# A minibinder against the helical face of a NYN domain

The binder covers a surface formed by two helices and their neighbouring loops in a NYN domain-containing protein from Hydrogenophaga. Nonpolar side chains line much of this surface, with charged and polar groups around them. All structures and binding outcomes described here come from computational prediction, not from measurement.

Target sequence: MPKLGHKQQRLAVLIDAENVSHTLIRAILLRAACYGTLIVKRAFADWSRSEMKRFKSLLNPNAIEAVHLISFARGKNAADITLCLHAMDLVNAGLVDAVCIVSSDSDFAPLVFKMRCEGVRVYGVGDRQTPRAFVAACSSFIYTDSISAA

Starting binder sequence: MDYEEYEKSLREFARERGVTPKEFLKMTIEQLAELFAEAEEFAKEKYDADEDLITLLIMMLIVILFFDGRRQQ

A model of the two together, with the target as the first chain:
């Protein structure tokens, strides 16, 4: 493996937009950029909901792809399921060297274990309520309260 | 927690419904919707699952089938 810096690492940032404050998005992207080149930036939400209006206005200025939740998935679970499908698809396509998962509500540990078995590094961003198994599985984890302080 | 038991149950769930890893990789959105709806009912029936466990089990099903499908191409 080359010992080059993280700048050559192809990184996807996958954001559970319904469970992260829109005010943190730029800071999250800046911190993720320390790990590599952001070739994929995706935010998962029901973008038709009025509660998402402020977050939606930040997508284009930050070059974030709006991903609509898969219509077959149930409301509360849809973002996590859609995110999981996108993460596995990116790994299967060989497009990325690392994935940054921004979410606080779900135990992504099984997903993280499998991605790491495929040689993909996984970074996490979430609040202090993030399931411990997910936090422990990540190569590195950043708590959102540490980002807002910056 | 009981990831090994969950994995065994999910593999049996898929087998009983004739869902192979190779077929999973080719599923349409409509086929995925049917599979996940069935997985939700399975989780409720077998584990009296709440929303968090249902989400975990569906995620694990995706990971299991996707990884197996890549391995046996």
């Amino acid at each position: 493996m080359p010992k080059l810096g993280h700048k050559q690492q192809r990184l996807a940032v996958l954001i559970d937009a319904e469970n992260v404050s829109h005010t943190l998005i730029r800071a999250i992207l800046l911190r993720a950029a320390c790990y590599g080149t952001l070739i994929v930036k995706r935010a998962f939400a029901d973008w038709s909901r009025s509660e998402m209006k402020r977050f939606k206005s930040l997508l284009n200025p930050n070059a974030i792809e709006a991903v609509h939740l898969i219509s077959f998935a149930r409301g509360k679970n849809a973002a996590d399921i859609t995110l999981c499908l996108h993460a596995m698809d990116l790994v299967n396509a060989g497009l990325v060297d690392a994935v940054c998962i921004v979410s606080s509500d779900s135990d992504f540990a099984p997903l993280v274990f499998k991605m790491r078995c495929e040689g993909v590094r996984v970074y996490g961003v979430g609040d202090r309520q993030t399931p411990r198994a997910f936090v422990a599985a990540c190569s590195s984890f950043i708590y959102t309260d540490s980002i807002s302080a910056a | 927690m009981d990831y090994e038991e969950y994995e065994k149950s999910l593999r049996e769930f898929a087998r009983e419904r004739g869902v192979t890893p190779k077929e999973f990789l080719k599923m349409t959105i409509e086929q995925l919707a049917e599979l996940f709806a069935e997985a939700e009912e399975f989780a409720k029936e077998k584990y009296d699952a709440d929303e968090d466990l249902i989400t975990l089990l569906i995620m694990m099903l995706i990971v299991i089938l996707f990884f197996d499908g890549r391995r046996q191409q």

The 73-residue binder meets the target mainly through its third and fourth helices. Each round mutates the best binder so far, called the reference, and mutations are carried forward only when they improve on it.

## The central helix and its flanking loop

Round 1 changes M to F at position 59, where the binder's fourth helix rests against target C84 and F108. In essence, the mutation pushes predicted binding downward. No reliable placement emerges for the variant, so it is only an inference that a rigid ring fits this site less well than a flexible chain.

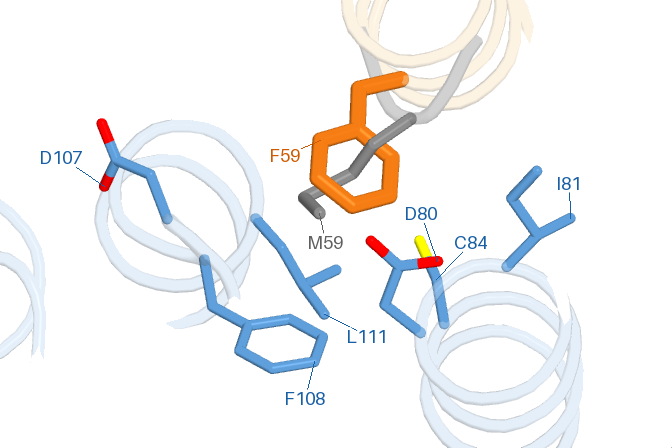
M to F at position 59, with the old side chain gray, the new one orange, and target residues, including C84 and F108, blue. These views use one predicted model apiece and draw its polar contacts as dashes; only those that persist from model to model count as bonds in the text.

Round 2 changes F to L at position 66, two turns along, where the ring touches target M88, D89 and N92. The expectation is that this weakens binding. Leucine retains only the M88 contact, probably because it is too short to span the patch.

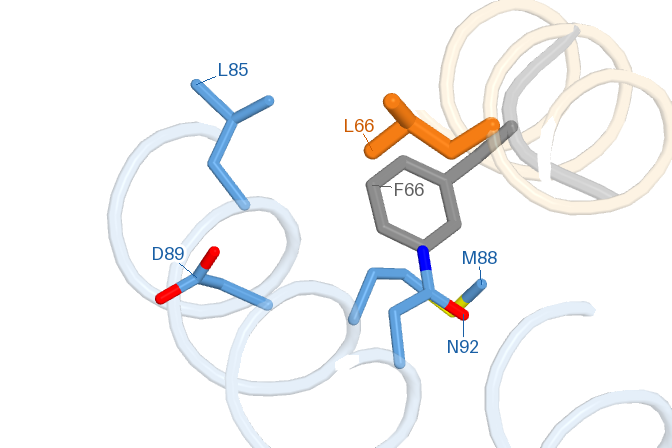
F to L at position 66, beside target M88, D89 and N92.

Round 3 changes M to R at position 59, against target C84 and F108. After this mutation, predicted affinity is far lower. The binder's placement is uncertain, but burying a charge among nonpolar groups is a plausible cost.

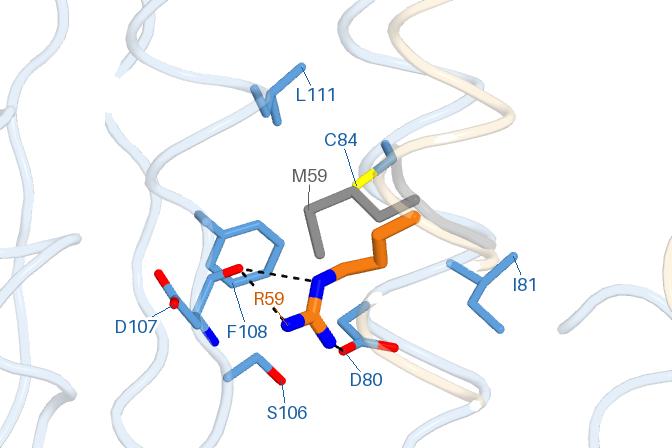
M to R at position 59, near target D80, C84 and F108.

Round 4 changes I to Y at position 29, a third-helix residue touching target F72. The mutation moves modelled binding upward, and the variant becomes the reference. Tyrosine lies against target I70 and hydrogen-bonds to target H86, while binder I58 picks up target F72. A ring tipped with a hydroxyl seems suited to this mixed nonpolar and polar site.

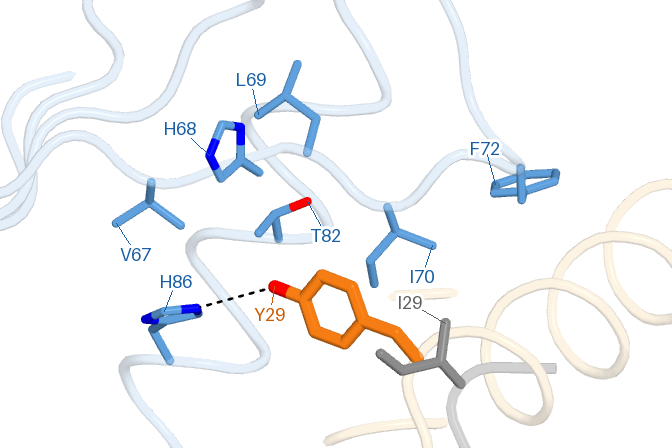
I to Y at position 29, with target I70, F72 and H86.

Round 5 combines I to T at position 62 with V to Y at position 63. The isoleucine touches target C84 and L85, and the valine target L111 and K114. The prediction is that the pair greatly weakens binding. Threonine meets target L85 and M88, tyrosine meets target P110 and K114, and binder Y29 loses its hydrogen bond. Added polarity or bulk may unseat the helix, although the two effects cannot be separated.

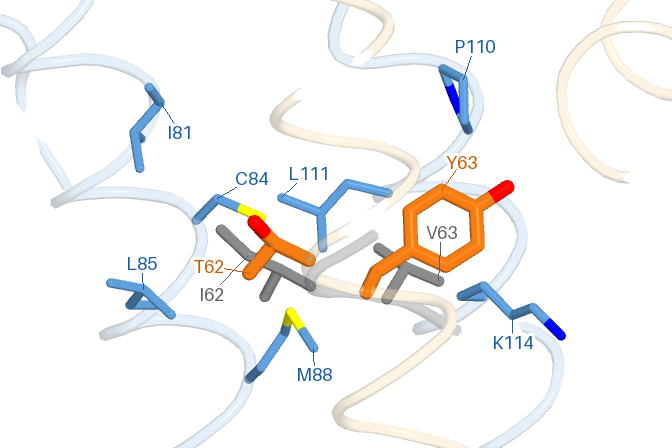
I to T at position 62 and V to Y at position 63, facing target C84, L85, P110 and K114.

## The margins of the nonpolar face

Round 6 changes A to R at position 37, which only grazes target F72. Afterwards, computed affinity is about the same, and the reference stands. Arginine rests on F72, but such a peripheral contact may add little.

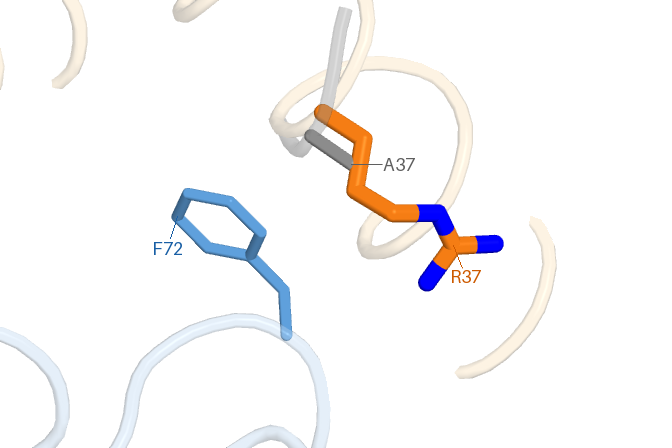
A to R at position 37, beside target F72.

Round 7 pairs E to A at position 38, which has no lasting target contact, with F to Y at position 66, against target M88, D89 and N92. Together they leave predicted binding essentially where it was. Alanine stays clear of the target, and tyrosine keeps the old ring's partners, suggesting that its hydroxyl offers little.

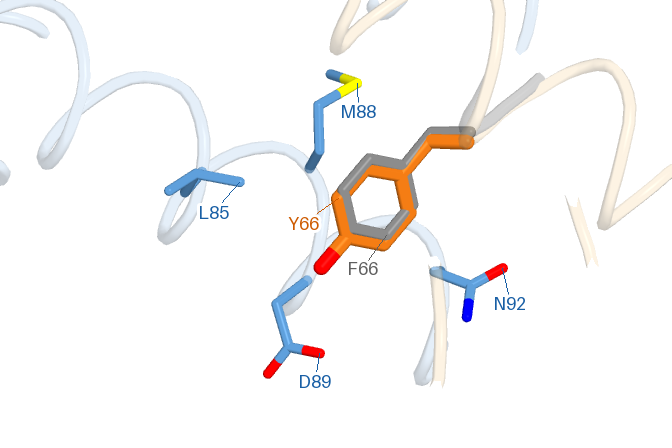
F to Y at position 66, with target M88, D89 and N92.

Round 8 changes L to N at position 56, which lies against target P110. This is expected to leave binding roughly unchanged. Asparagine merely brushes target D107, while binder Y3 now touches target P110, perhaps compensating for the leucine.

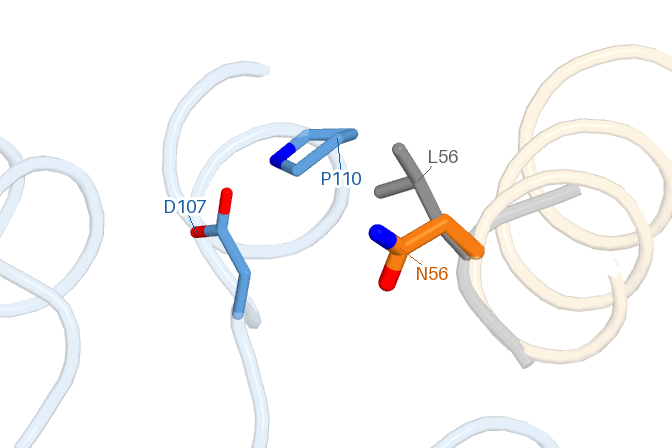
L to N at position 56, near target D107 and P110.

Round 9 changes V to A at position 63, against target L111 and K114, and R to A at position 70, which touches target N92 and forms a salt bridge with target E118. After both mutations, modelled affinity is about the same. Of those contacts only the one to K114 survives, and binder E7 gains a salt bridge to that lysine. The lost interactions appear dispensable or offset.

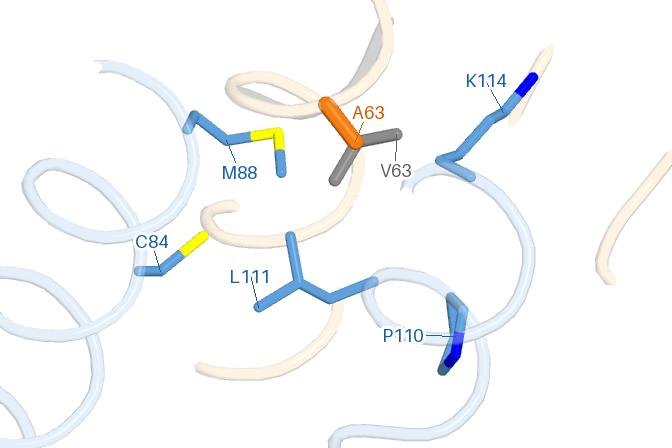
V to A at position 63, facing target L111 and K114.

## Across the two target helices

Round 10 combines A to Y at position 33, against target F72, with V to I at position 63, against target L111 and K114. The pair drives predicted binding sharply downward. Tyrosine adds target I70 and isoleucine adds target C84 and P110, but binder F36 and I58 lose target I70 and F72, respectively. The extra bulk may displace existing packing.

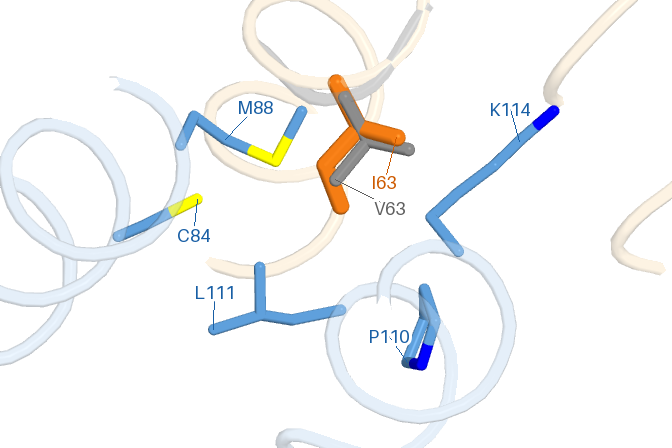
V to I at position 63, among target C84, P110, L111 and K114.

Round 11 changes F to M at position 66, where the ring covers target M88, D89 and N92. The prediction is that this strengthens binding, and the variant becomes the reference. Methionine keeps M88 and D89, and a backbone hydrogen bond forms to N92. A long, flexible side chain may let the helix settle more favorably while retaining the reach that leucine lacks.

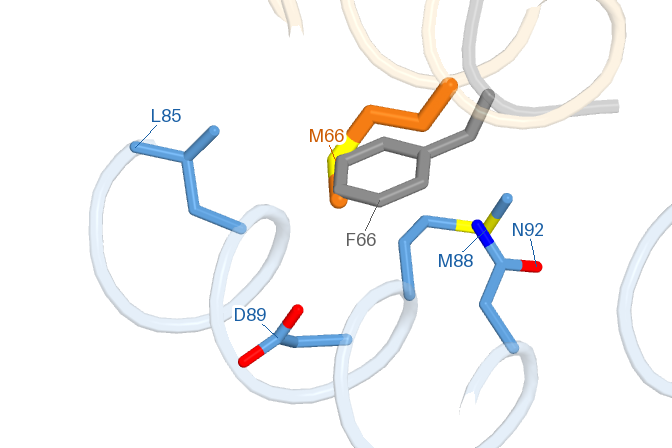
F to M at position 66, beside target M88, D89 and N92.

Round 12 changes M to W at position 59, by target C84 and F108. After this mutation, computed affinity is far lower. No dependable bound arrangement is found. Together with the phenylalanine and arginine results, this suggests a site that needs a slender, uncharged side chain.

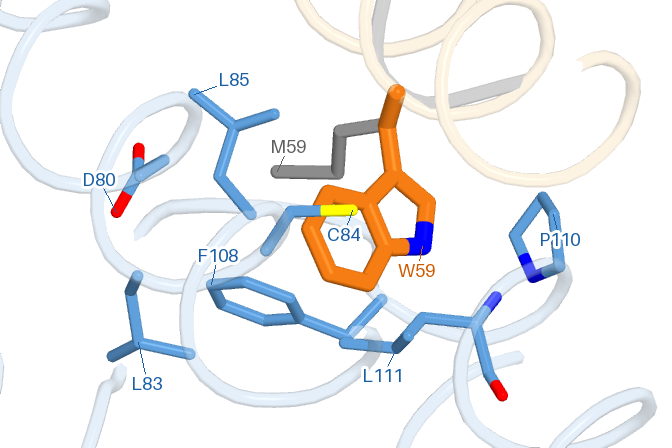
M to W at position 59, overlaid on the earlier design's pose, near target C84 and F108.

## The target loops and the end of the central helix

Round 13 changes L to Y at position 32, which skims target I70 and L85, and E to D at position 51, which scarcely reaches target G75, K76 and N77. The pair pushes predicted binding upward, and both mutations enter the reference. Tyrosine settles against I70 and L85, and aspartate forms a salt bridge with K76. Binder Y29 also gains contact with target L69 and a hydrogen bond to the backbone of target H68. Fuller packing, charge pairing or both could be responsible.

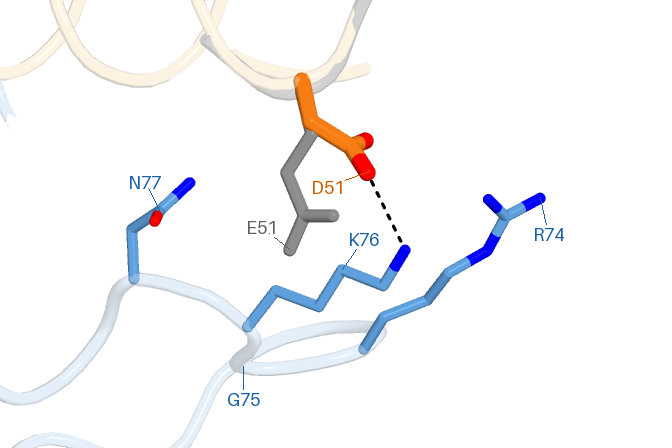
E to D at position 51, beside target R74, G75, K76 and N77.

Round 14 changes I to M at position 58, against target F72 and I81. This is expected to weaken binding greatly. Methionine keeps both partners, so the contacts do not readily explain the loss. Isoleucine's branched shape may matter.

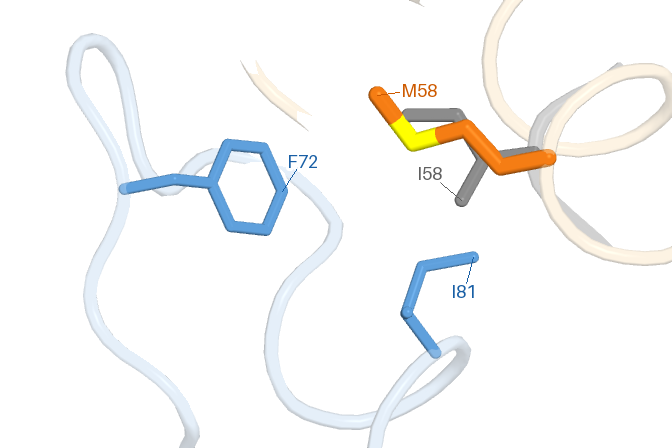
I to M at position 58, with target F72 and I81.

Round 15 pairs T to S at position 20, a loop residue without persistent target contact, with R to K at position 70, which engages target N92 and E118. Afterwards, modelled affinity is higher, and both mutations join the reference. Serine remains off the interface, while lysine gives up the E118 salt bridge and hydrogen-bonds to the N92 backbone. That bond may help, but neither mutation is tested alone.

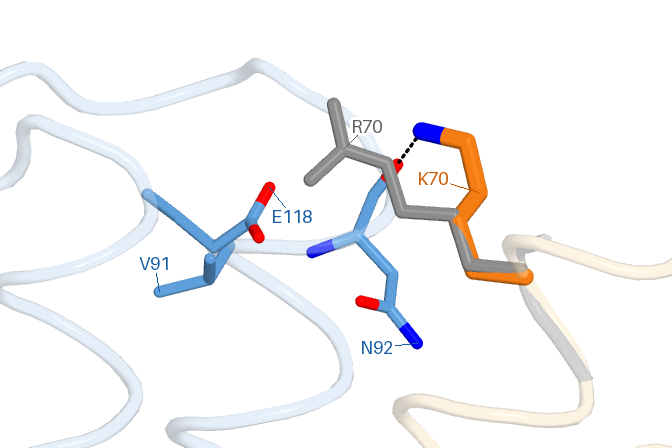
R to K at position 70, near target V91, N92 and E118.

## Along the binder's fourth helix

Round 16 changes M to F at position 66, which touches target L85, M88 and D89 and makes a backbone hydrogen bond to target N92. The reversion sends predicted binding steeply downward. Phenylalanine touches all these residues but lacks the hydrogen bond, consistent with a ring hindering the helix's approach.

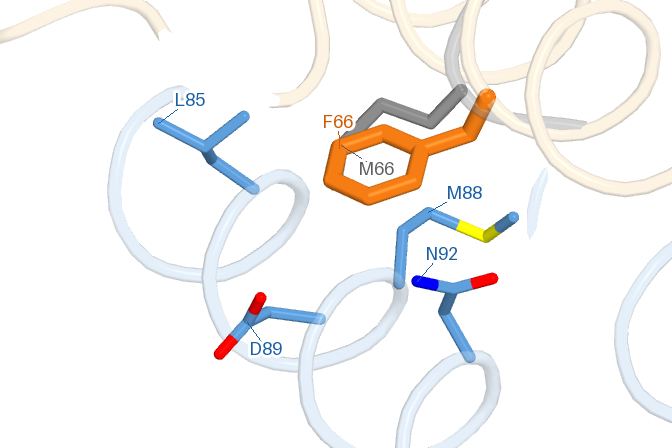
M to F at position 66, with target L85, M88, D89 and N92.

Round 17 changes V to I at position 63, against target M88, L111 and K114, and F to Y at position 67, against target K114 and E118. The expectation is that binding stays about level, so neither is kept. Isoleucine adds target C84 and P110, and tyrosine preserves the ring's contacts. This apparent tolerance of isoleucine points to binder Y33 as the likelier problem in round 10, although the backgrounds differ.

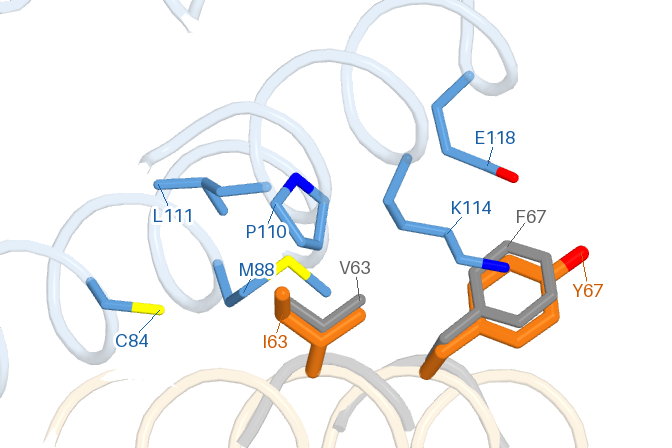
V to I at position 63 and F to Y at position 67, facing target M88, L111, K114 and E118.

Round 18 combines Y to K at position 29, which engages target H68, L69, I70 and H86, with I to Y at position 62, against target C84 and L85. After these mutations, predicted affinity is far lower. The binder shifts, with lysine touching only target F72 and the new tyrosine spreading onto target I81 and M88. Lost hydrogen bonds and central crowding are both plausible causes.

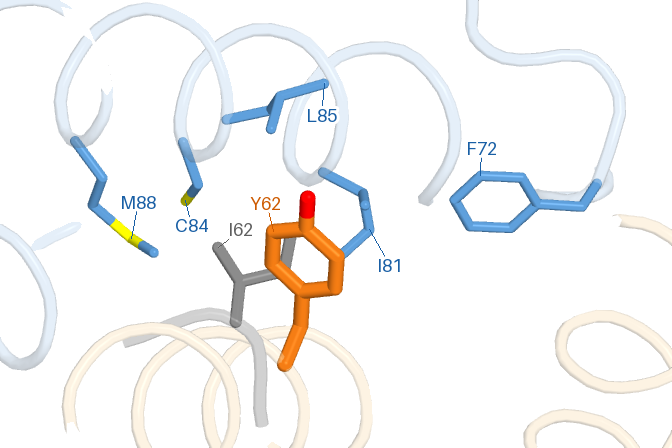
I to Y at position 62, among target I81, C84, L85 and M88.

Round 19 changes M to Y at position 66, beside target L85, M88, D89 and N92. The mutation pushes computed binding far downward. Tyrosine hydrogen-bonds to D89, but the backbone bond to N92 disappears, and binder Y29 loses target L69. A ring again seems to fit less well than methionine.

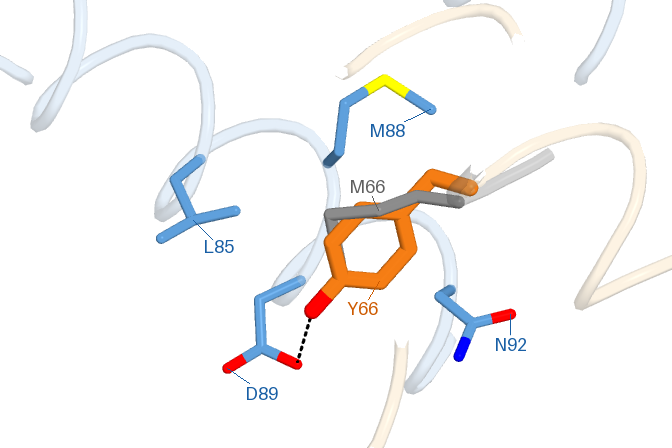
M to Y at position 66, beside target L85, M88, D89 and N92.

## The interface as a whole

The best design is the reference from round 15, predicted to bind far better than the start, with a confidently modelled interface. It carries T to S at position 20, I to Y at 29, L to Y at 32, E to D at 51, F to M at 66 and R to K at 70.

Final binder sequence: MDYEEYEKSLREFARERGVSPKEFLKMTYEQYAELFAEAEEFAKEKYDADDDLITLLIMMLIVILMFDGKRQQ

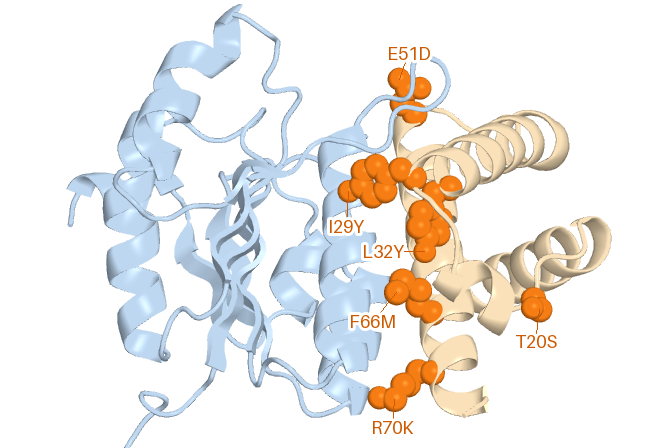
The final complex, with the target pale blue, the binder pale orange and side chains that differ from the start as orange spheres.

The predictions favor nonpolar, nonaromatic side chains along the target's central helix: binder I58 against target F72 and I81, M59 against target C84 and F108, and M66 against target M88 and D89. Binder I62 probably belongs with them, although it is only mutated in pairs. Alongside, they favor tyrosine at position 29, which combines packing with hydrogen bonds. Binder Y32 with D51, and S20 with K70, are supported as pairs, while positions 37, 38, 56 and 67 appear to tolerate the mutations tried, and position 63 seems to accept small or medium aliphatic residues.

The predictions disfavor rings or arginine at position 59, methionine at 58, and rings or leucine at 66. Less certainly, they also argue against tyrosine at positions 33, 62 and 63. On this surface, a side chain's shape appears to matter more than how many target residues it touches.